# Editing a Minibinder Against a VOC Family Protein, One Candidate at a Time

The target is a VOC family protein from Actinomycetes, and the binder is a 67-residue minibinder.

Target sequence: MTSALHPKLLVSDADAAIDFYAKTLGATPTIRVADDHGVVNHAELTLGTAVLALAQSVEEWGWHDPASLGGSPVLVTANVSDPDATADRMVQLGGELVIPVEDRPYGKRQGRVRDPFGHLWVISGDLREGAAHPS

Starting binder sequence: MIHYEAVVRLDTGREIIIDVMIAPNKNLDFVFNVEVDGKSYRIEVKNGKVKLLTEDDSVTVELVKLQ

Here is the predicted structure of the unmutated complex.
């Protein structure tokens, strides 16, 4: 048995977020639980072996999305095969590039994107082919 | 508010915990529309009793009162 974490992101529009993460991260929607008014109480997408959960924010419960708070208390790292393409898709679909995608001295190619729901993503992948490996 | 957990059990053995908060003077009445890998299920909670409205019973829901 292996320990795991499954973050549950709170967003103001969960169906829009499901579509956004499916298109940008290549995540596969697997589970959606909603009421008759379309309020999503729980949803899941899979990315490789990882699970990303999300739900619609509920102000009455103290479940706030980052946009309503003016910021996010978390950074989520997505390890992806092509960090340039992933960040570009996020920006094309309404995200904001916070830190450009570049090869970093610690041996990763990374950038940062704020998605349209206010969540902060570290988009990380391998160095570009032929780049030096800092140690 | 009265805090319940709706425990959705899948036929894979996976359990999904969904928070439900109900005002004390309200009936425990609501509906879950559940989609799992393209299959749809409809679960009705009425007077605190859970009923699966879909004939496929591979998904179940249990309510657990926390306070």
């Amino acid at each position: 048995m292996t320990s795991a974490l499954h973050p549950k992101l709170l967003v103001s529009d969960a169906d829009a977020a499901i579509d956004f993460y499916a298109k940008t991260l290549g995540a596969t929607p697997t589970i959606r639980v909603a009421d008759d008014h379309g309020v999503v109480n729980h949803a899941e997408l899979t990315l490789g072996t990882a699970v990303l959960a999300l739900a619609q924010s509920v102000e009455e419960w103290g479940w706030h999305d980052p946009a309503s708070l003016g910021g996010s208390p978390v950074l989520v790292t997505a390890n992806v095969s092509d960090p340039d393409a992933t960040a570009d898709r996020m920006v094309q679909l309404g995200g904001e590039l916070v830190i450009p995608v570049e090869d970093r001295p610690y041996g990763k190619r990374q950038g940062r994107v704020r998605d349209p729901f206010g969540h902060l993503w570290v988009i990380s992948g391998d160095l570009r082919e032929g780049a030096a490996h800092p140690s | 508010m009265i805090h319940y957990e709706a425990v959705v059990r899948l036929d894979t053995g996976r359990e999904i915990i969904i928070d439900v908060m109900i005002a004390p003077n309200k009936n425990l009445d609501f509906v879950f529309n559940v989609e799992v890998d393209g299959k749809s299920y409809r679960i009705e909670v009425k007077n605190g009793k859970v009923k699966l409205l879909t004939e496929d019973d591979s998904v179940t829901v249990e309510l657990v009162k926390l306070q």

Every structure and every binding outcome below is computed, scored by a model from the predicted interface and never measured in a lab.

1. Q: Characterise the binding outcome of p.Arg14Lys/p.Ala23Arg in the starting binder.
A: Improved binding, by prediction, so this candidate becomes the baseline. Position 14 lies on the binder's second strand, where Lys14 keeps the salt bridge that Arg14 made with the target's Glu44. Position 23 is in a loop. Ala23 had no steady contact there, while Arg23 forms a salt bridge with the target's Glu60. The binder's Phe32 also comes to rest against the target's Asn41. The new charge pair at Glu60 may contribute, but the two mutations arrived together and the gain can't be assigned to either.

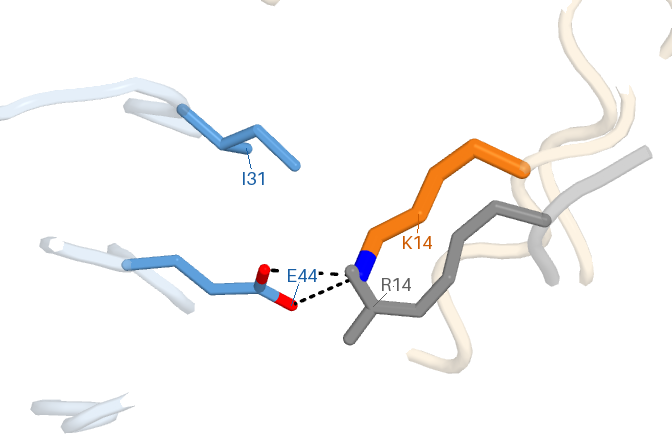
p.Arg14Lys near the target's Ile31 and Glu44, with the old side chain in gray, the new one in orange and the target's residues in blue. Dashes in these pictures mark polar contacts in a single prediction; the text goes by what most predictions agree on, which may be fewer bonds.

2. Q: Relative to the baseline, is the p.Asn33Val candidate a tighter or a looser binder of the target?
A: Looser, according to the model, and the baseline stays. Asn33 sits on the binder's third strand. Its backbone pairs with the backbone of the target's Ala34, and its side chain hydrogen-bonds to that same backbone and to Asp36. Val33 keeps only the backbone pairing. Phe32 next door also loses its contact with the target's Asn41. The likely reason is polarity: valine's side chain can't form hydrogen bonds, so Asp36 and the Ala34 backbone lose a partner.

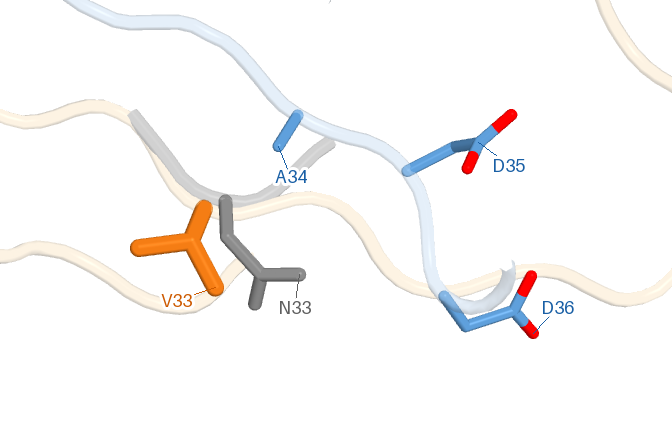
p.Asn33Val beside the target's Ala34, Asp35 and Asp36.

3. Q: Is p.Lys14Arg/p.Asp19Leu a gain-of-affinity change?
A: No, it is predicted to reduce affinity by a large margin, and the baseline stays. Arg14 keeps the salt bridge with the target's Glu44 and also lies against Ile31. Position 19, further along the second strand, touches the target's Trp63 with either side chain. The one listed loss is at Asn33, whose side chain no longer hydrogen-bonds to the Ala34 backbone. That seems too little to account for so large a drop, so the contacts leave it mostly unexplained, and the pair can't be separated.

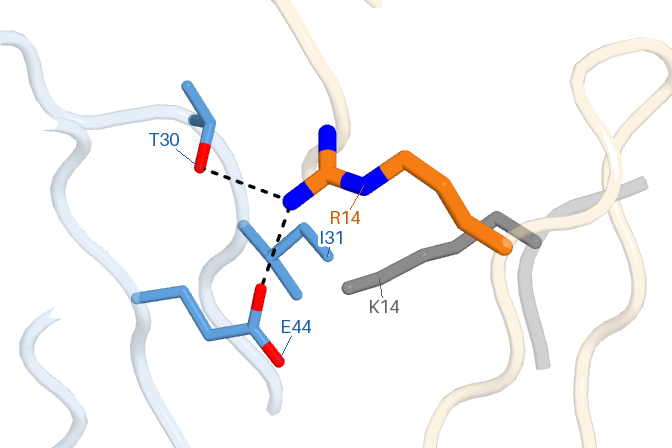
p.Lys14Arg near the target's Thr30, Ile31 and Glu44.

4. Q: Could p.Ile16Thr/p.Arg23Tyr weaken the interaction with the target?
A: Yes, it likely weakens it a great deal, and the baseline stays. Ile16, on the second strand, rests on the target's Ile31 and His42. Thr16 still touches Ile31 and now hydrogen-bonds to His42. In the loop, Tyr23 gives up the salt bridge with Glu60 but makes hydrogen bonds and packing contacts with Glu60 and Trp61, and the binder's Lys26 pairs with Glu60 instead. Elsewhere, Lys14 loses Glu44, and Asn33 loses both side-chain hydrogen bonds. One plausible factor is that threonine is smaller and more polar than isoleucine, a poorer match for Ile31, but Tyr23 could equally be responsible.

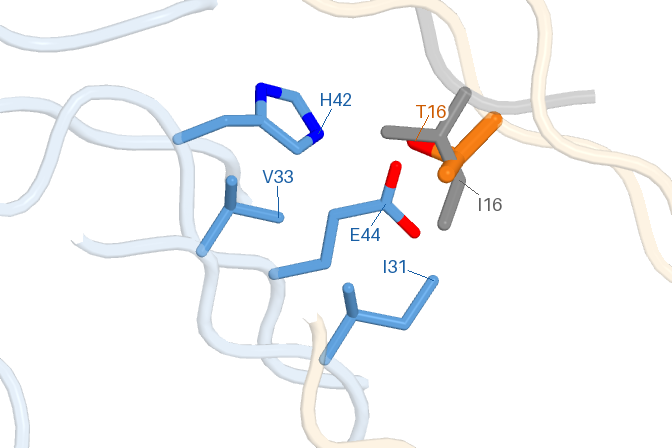
p.Ile16Thr among the target's Ile31, Val33, His42 and Glu44.

5. Q: Characterise the binding outcome of p.Asp19Asn.
A: Improved binding, by prediction, and this candidate becomes the baseline. Asn19 still lies against the target's Trp63, as Asp19 did, and the binder's backbone at this position now hydrogen-bonds to the target's Asn41. Against that, the salt bridge between Lys14 and Glu44 is missing from this model. The added backbone hydrogen bond may be what tips the balance, though it doesn't come from the new side chain itself.

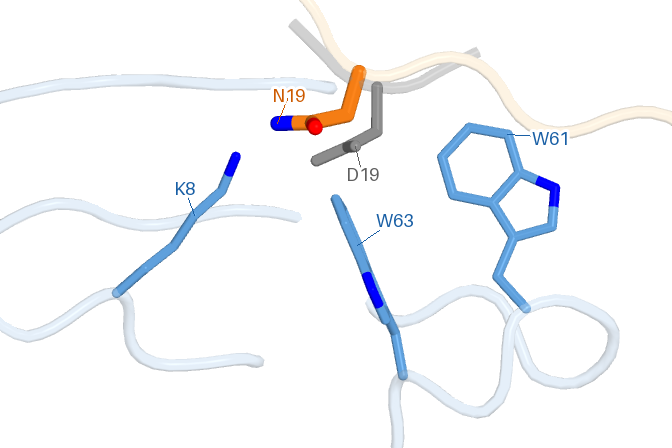
p.Asp19Asn near the target's Lys8, Trp61 and Trp63.

6. Q: Relative to the baseline, is the p.Phe32Lys/p.Arg42Lys candidate a tighter or a looser binder of the target?
A: Looser, in the model's estimate, so the baseline stays. Phe32, on the third strand, covers the target's Val33 and Asn41. Lys32 still touches Val33 and hydrogen-bonds to Asn41. On the fourth strand, Arg42 forms a salt bridge with the target's Asp36, and Lys42 makes no steady contact. Val31 gains packing on Asp36, but the backbone hydrogen bonds from positions 19 and 21 disappear, as does Glu35's salt bridge with the target's Arg32. A charged lysine is probably a worse partner for greasy Val33 than an aromatic ring, but the lost Asp36 pairing may matter as much.

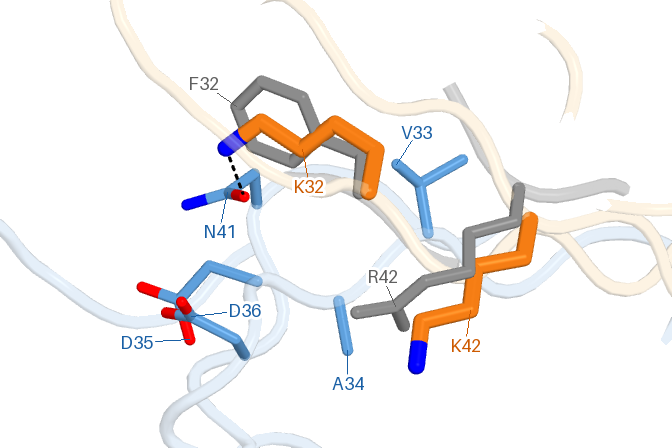
p.Phe32Lys and p.Arg42Lys around the target's Val33, Ala34, Asp35, Asp36 and Asn41.

7. Q: Is p.Val20Met/p.Met21Phe a gain-of-affinity change?
A: Yes, predicted affinity improves, and this candidate becomes the baseline. Both positions are on the second strand. Residue 20 only grazes the target's Trp61, before and after. Residue 21 is more engaged: with Met or Phe it lies against Trp61 and Trp63, and its backbone hydrogen-bonds to Trp61. The contact list is therefore unchanged and doesn't explain the gain. An aromatic ring facing two tryptophans is a reasonable guess, but Met20 came along too, so the credit stays shared.

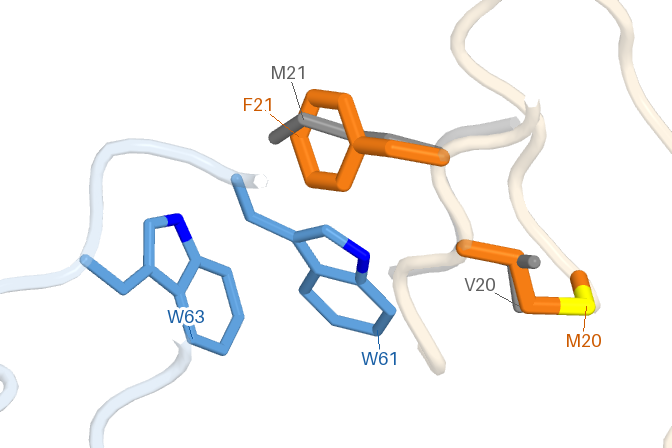
p.Val20Met and p.Met21Phe beside the target's Trp61 and Trp63.

8. Q: Could p.Asn19Phe weaken the interaction with the target?
A: Yes, it likely weakens it, and the baseline stays. Phe19 holds on to everything Asn19 had: the packing on the target's Trp63 and the backbone hydrogen bond to Asn41. Arg23 even gains packing on Glu60, and Val31 on Asp36. The contacts don't account for the loss. It may be that a large, greasy side chain suits this spot less well than a small polar one, even with a tryptophan nearby.

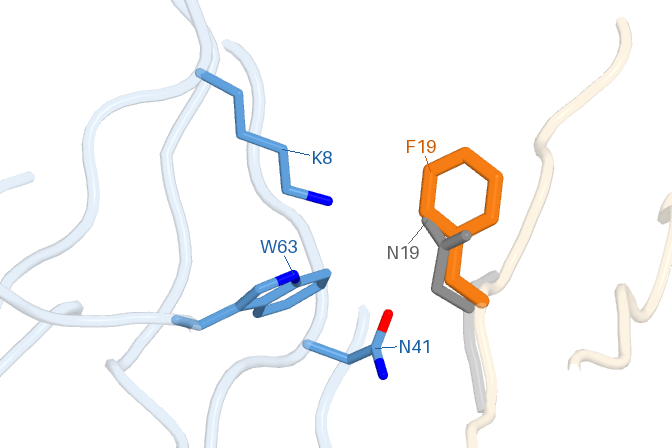
p.Asn19Phe near the target's Lys8, Asn41 and Trp63.

9. Q: Characterise the binding outcome of p.Phe32Ser/p.Arg42Ile.
A: Severely impaired binding, by prediction, and the baseline stays. Ser32 hydrogen-bonds to the backbone of the target's Ala34 but gives up Phe32's packing on Val33 and Asn41. Ile42 has no charge to pair with Asp36, so that salt bridge goes. Val31 gains a backbone pairing with Asp36, while Ile16 loses Ile31, Asn19 loses Trp63 and Phe21 loses its backbone hydrogen bond to Trp61. The small serine probably leaves Val33 poorly covered, but the share owed to each mutation is unknown.

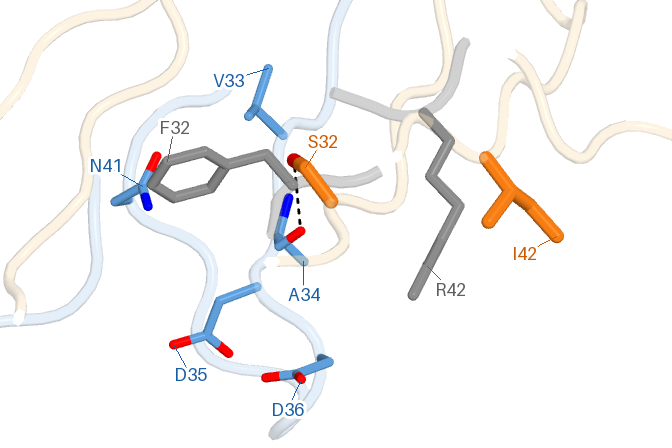
p.Phe32Ser and p.Arg42Ile around the target's Val33, Ala34, Asp35, Asp36 and Asn41.

10. Q: Relative to the baseline, is the p.Arg23Lys candidate a tighter or a looser binder of the target?
A: Neither; predicted affinity is about the same, and the baseline stays. Arg23 forms a salt bridge with the target's Glu60, whereas Lys23 shows no steady contact, and Met1 also loses its packing on Glu60. Those losses would suggest a penalty, yet none appears. Perhaps keeping a positive charge near Glu60 is enough, even without a settled salt bridge.

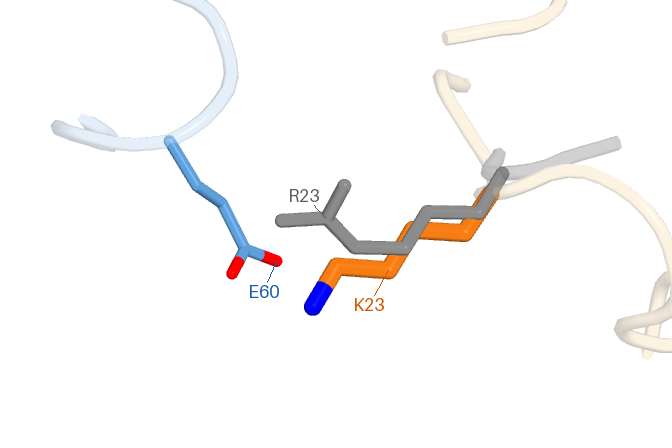
p.Arg23Lys beside the target's Glu60.

11. Q: Is p.Arg23Ala/p.Val31Pro a gain-of-affinity change?
A: No, it is predicted to reduce affinity sharply, and the baseline stays. Ala23 makes no steady contact, so the salt bridge with the target's Glu60 is gone, and Met1 leaves Glu60 too. Val31, on the third strand, has only light contact with Ala34, Asp35 and Asp36, and Pro31 has slightly less. Further losses are Phe21's backbone hydrogen bond to Trp61 and Glu35's salt bridge with the target's Arg32. Proline generally fits badly within a strand, which may explain part of the damage, but losing the charge at position 23 may count as well.

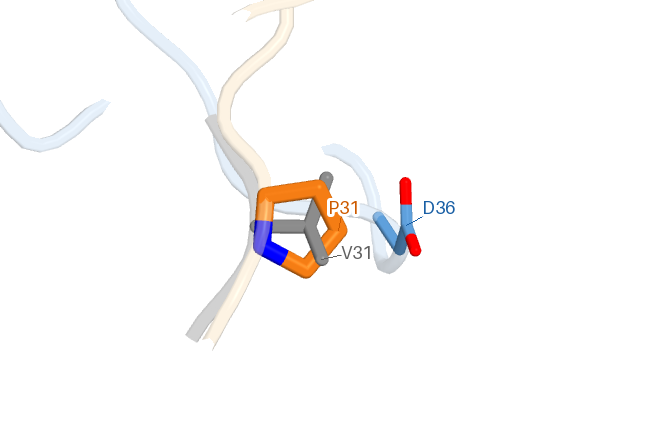
p.Val31Pro beside the target's Asp36.

12. Q: Could p.Lys14Gln/p.Phe32Tyr weaken the interaction with the target?
A: Unlikely; predicted binding should stay similar, and the baseline stays. Gln14 carries no charge, so the salt bridge with the target's Glu44 is lost and only a faint touch on Ile31 remains. Ile16 also loses its packing on Ile31. Tyr32 does more than Phe32 did: it covers Val33, Ala34, Asp35 and Asn41, and hydrogen-bonds to Asn41. Gains at 32 may offset losses at 14, though this pair alone can't prove it.

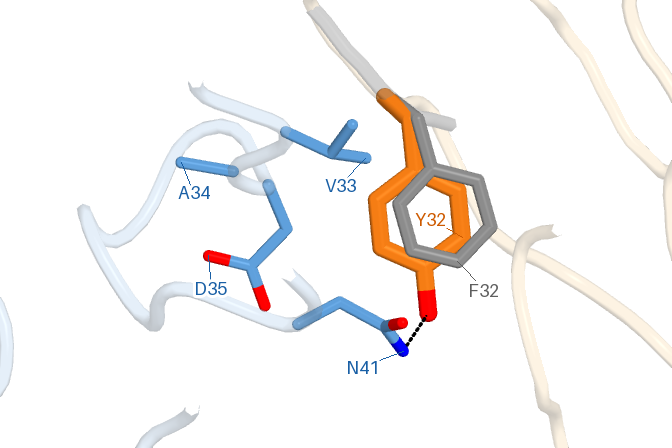
p.Phe32Tyr among the target's Val33, Ala34, Asp35 and Asn41.

13. Q: Characterise the binding outcome of p.Phe21Tyr.
A: Unchanged binding, by prediction, and the baseline stays. Tyr21 repeats Phe21's contacts exactly, with packing on the target's Trp61 and Trp63 and the backbone hydrogen bond to Trp61. Both side chains are aromatic and similar in size, which probably explains the tie. Tyrosine's extra hydroxyl finds no listed partner on the target.

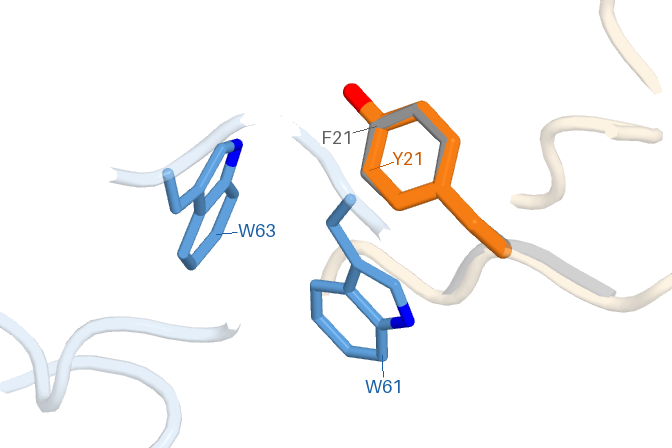
p.Phe21Tyr beside the target's Trp61 and Trp63.

14. Q: Relative to the baseline, is the p.Met1Leu/p.Arg23Lys candidate a tighter or a looser binder of the target?
A: Neither; the model puts its affinity level with the baseline, which stays. Leu1 rests on the target's Trp61, where Met1 rested on Glu60. Lys23 again lacks the salt bridge with Glu60. Since p.Arg23Lys alone was also predicted to be neutral, the change at position 1 appears to add little either way, perhaps because both side chains are greasy and of similar size.

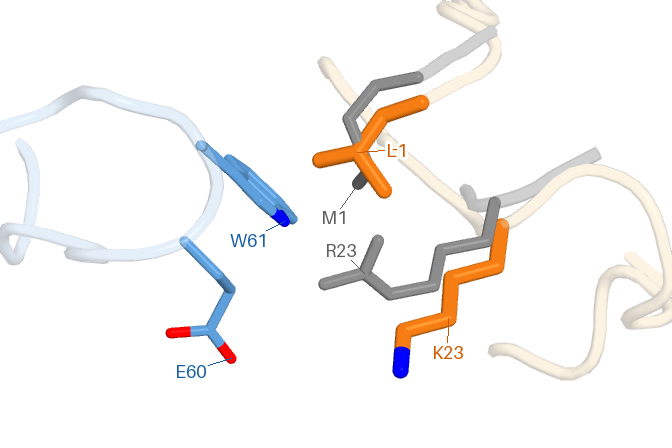
p.Met1Leu and p.Arg23Lys near the target's Glu60 and Trp61.

15. Q: Is p.Asn19Asp/p.Gln67Asn a gain-of-affinity change?
A: No, predicted affinity is about unchanged, and the baseline stays. Asp19 keeps the packing on the target's Trp63 and the backbone hydrogen bond to Asn41. Residue 67, in a loop at the chain's end, has no steady contact in either form. Asparagine beat aspartate here earlier, but in a different baseline and without that backbone bond in the aspartate version. With the bond present in both, the two small polar side chains may be nearly interchangeable.

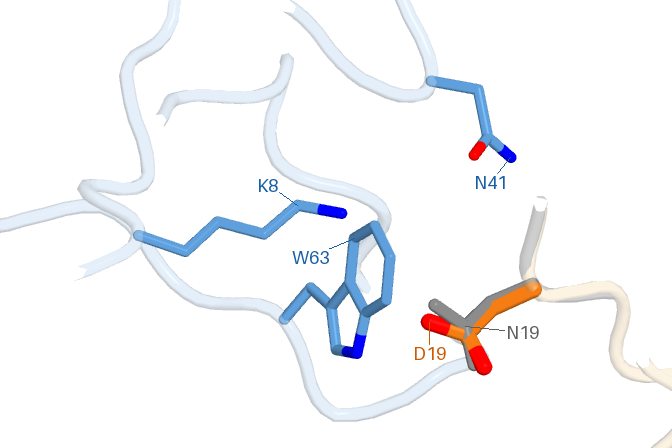
p.Asn19Asp near the target's Lys8, Asn41 and Trp63.

16. Q: Could p.Phe32Thr weaken the interaction with the target?
A: Yes, it likely weakens it a great deal, and the baseline stays. Thr32 hydrogen-bonds to the backbone of the target's Ala34 but loses Phe32's packing on Val33 and Asn41. Glu35's salt bridge with the target's Arg32 goes as well. This mutation stands alone, so the predicted drop belongs to position 32. The probable cause is size: threonine is too small to replace the ring's cover over Val33.

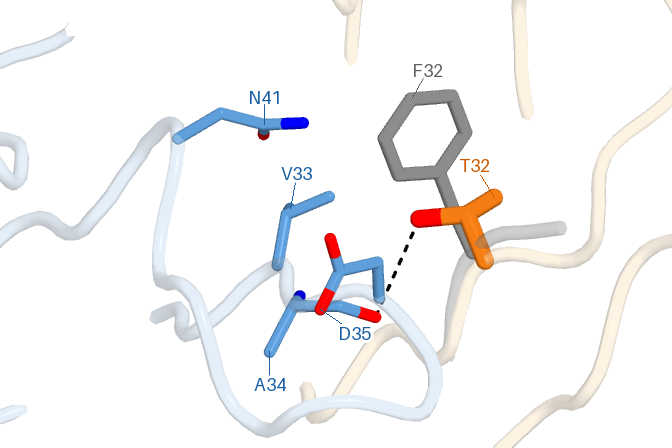
p.Phe32Thr among the target's Val33, Ala34, Asp35 and Asn41.

The best candidate overall is the baseline set by p.Val20Met/p.Met21Phe, which also carries p.Arg14Lys, p.Ala23Arg and p.Asp19Asn. It is predicted to bind far better than the starting binder.

Final binder sequence: MIHYEAVVRLDTGKEIIINMFIRPNKNLDFVFNVEVDGKSYRIEVKNGKVKLLTEDDSVTVELVKLQ

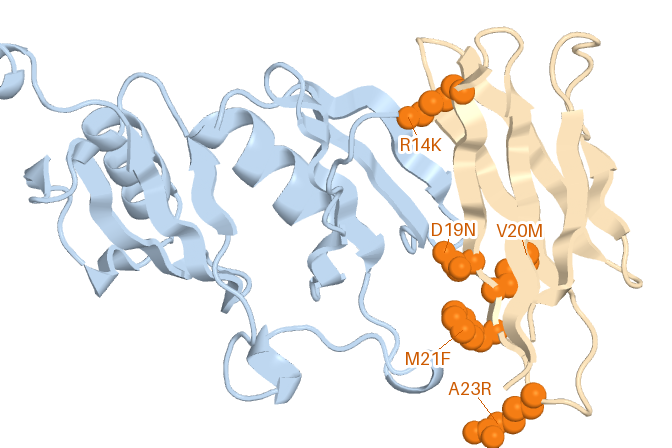
The whole final complex, with the target in pale blue, the binder in pale orange and the side chains that differ from the start as orange spheres.

What does this target want from a binder? The predictions favor an aromatic side chain at position 32, over the target's Val33 and Asn41. Threonine alone is costly there, serine and lysine fared badly in company, and tyrosine is tolerated alongside p.Lys14Gln. Position 21 faces Trp61 and Trp63, where phenylalanine and tyrosine do equally well.

Position 19 favors a small polar residue, asparagine or aspartate. Phenylalanine is worse, and leucine was part of a poor pair. Position 33 favors asparagine, which can hydrogen-bond to Asp36 and the Ala34 backbone.

Charge matters at the edges, with less certainty. A basic residue at 23 suits Glu60, and arginine and lysine look equivalent. At 14, lysine or arginine can pair with Glu44, but glutamine came at no net cost beside Tyr32. Arg42 pairs with Asp36, and both of its replacements coincided with changes at 32, so its own weight is unknown.

Greasy residues at 16, 18, 34 and 36 line Ile31 and Val33. Only 16 was varied, in a pair that did poorly, so keeping them is the cautious choice. The same caution applies to proline at 31. Above all, the predictions advise against trading the ring at 32 for a small polar side chain, even one that gains a hydrogen bond.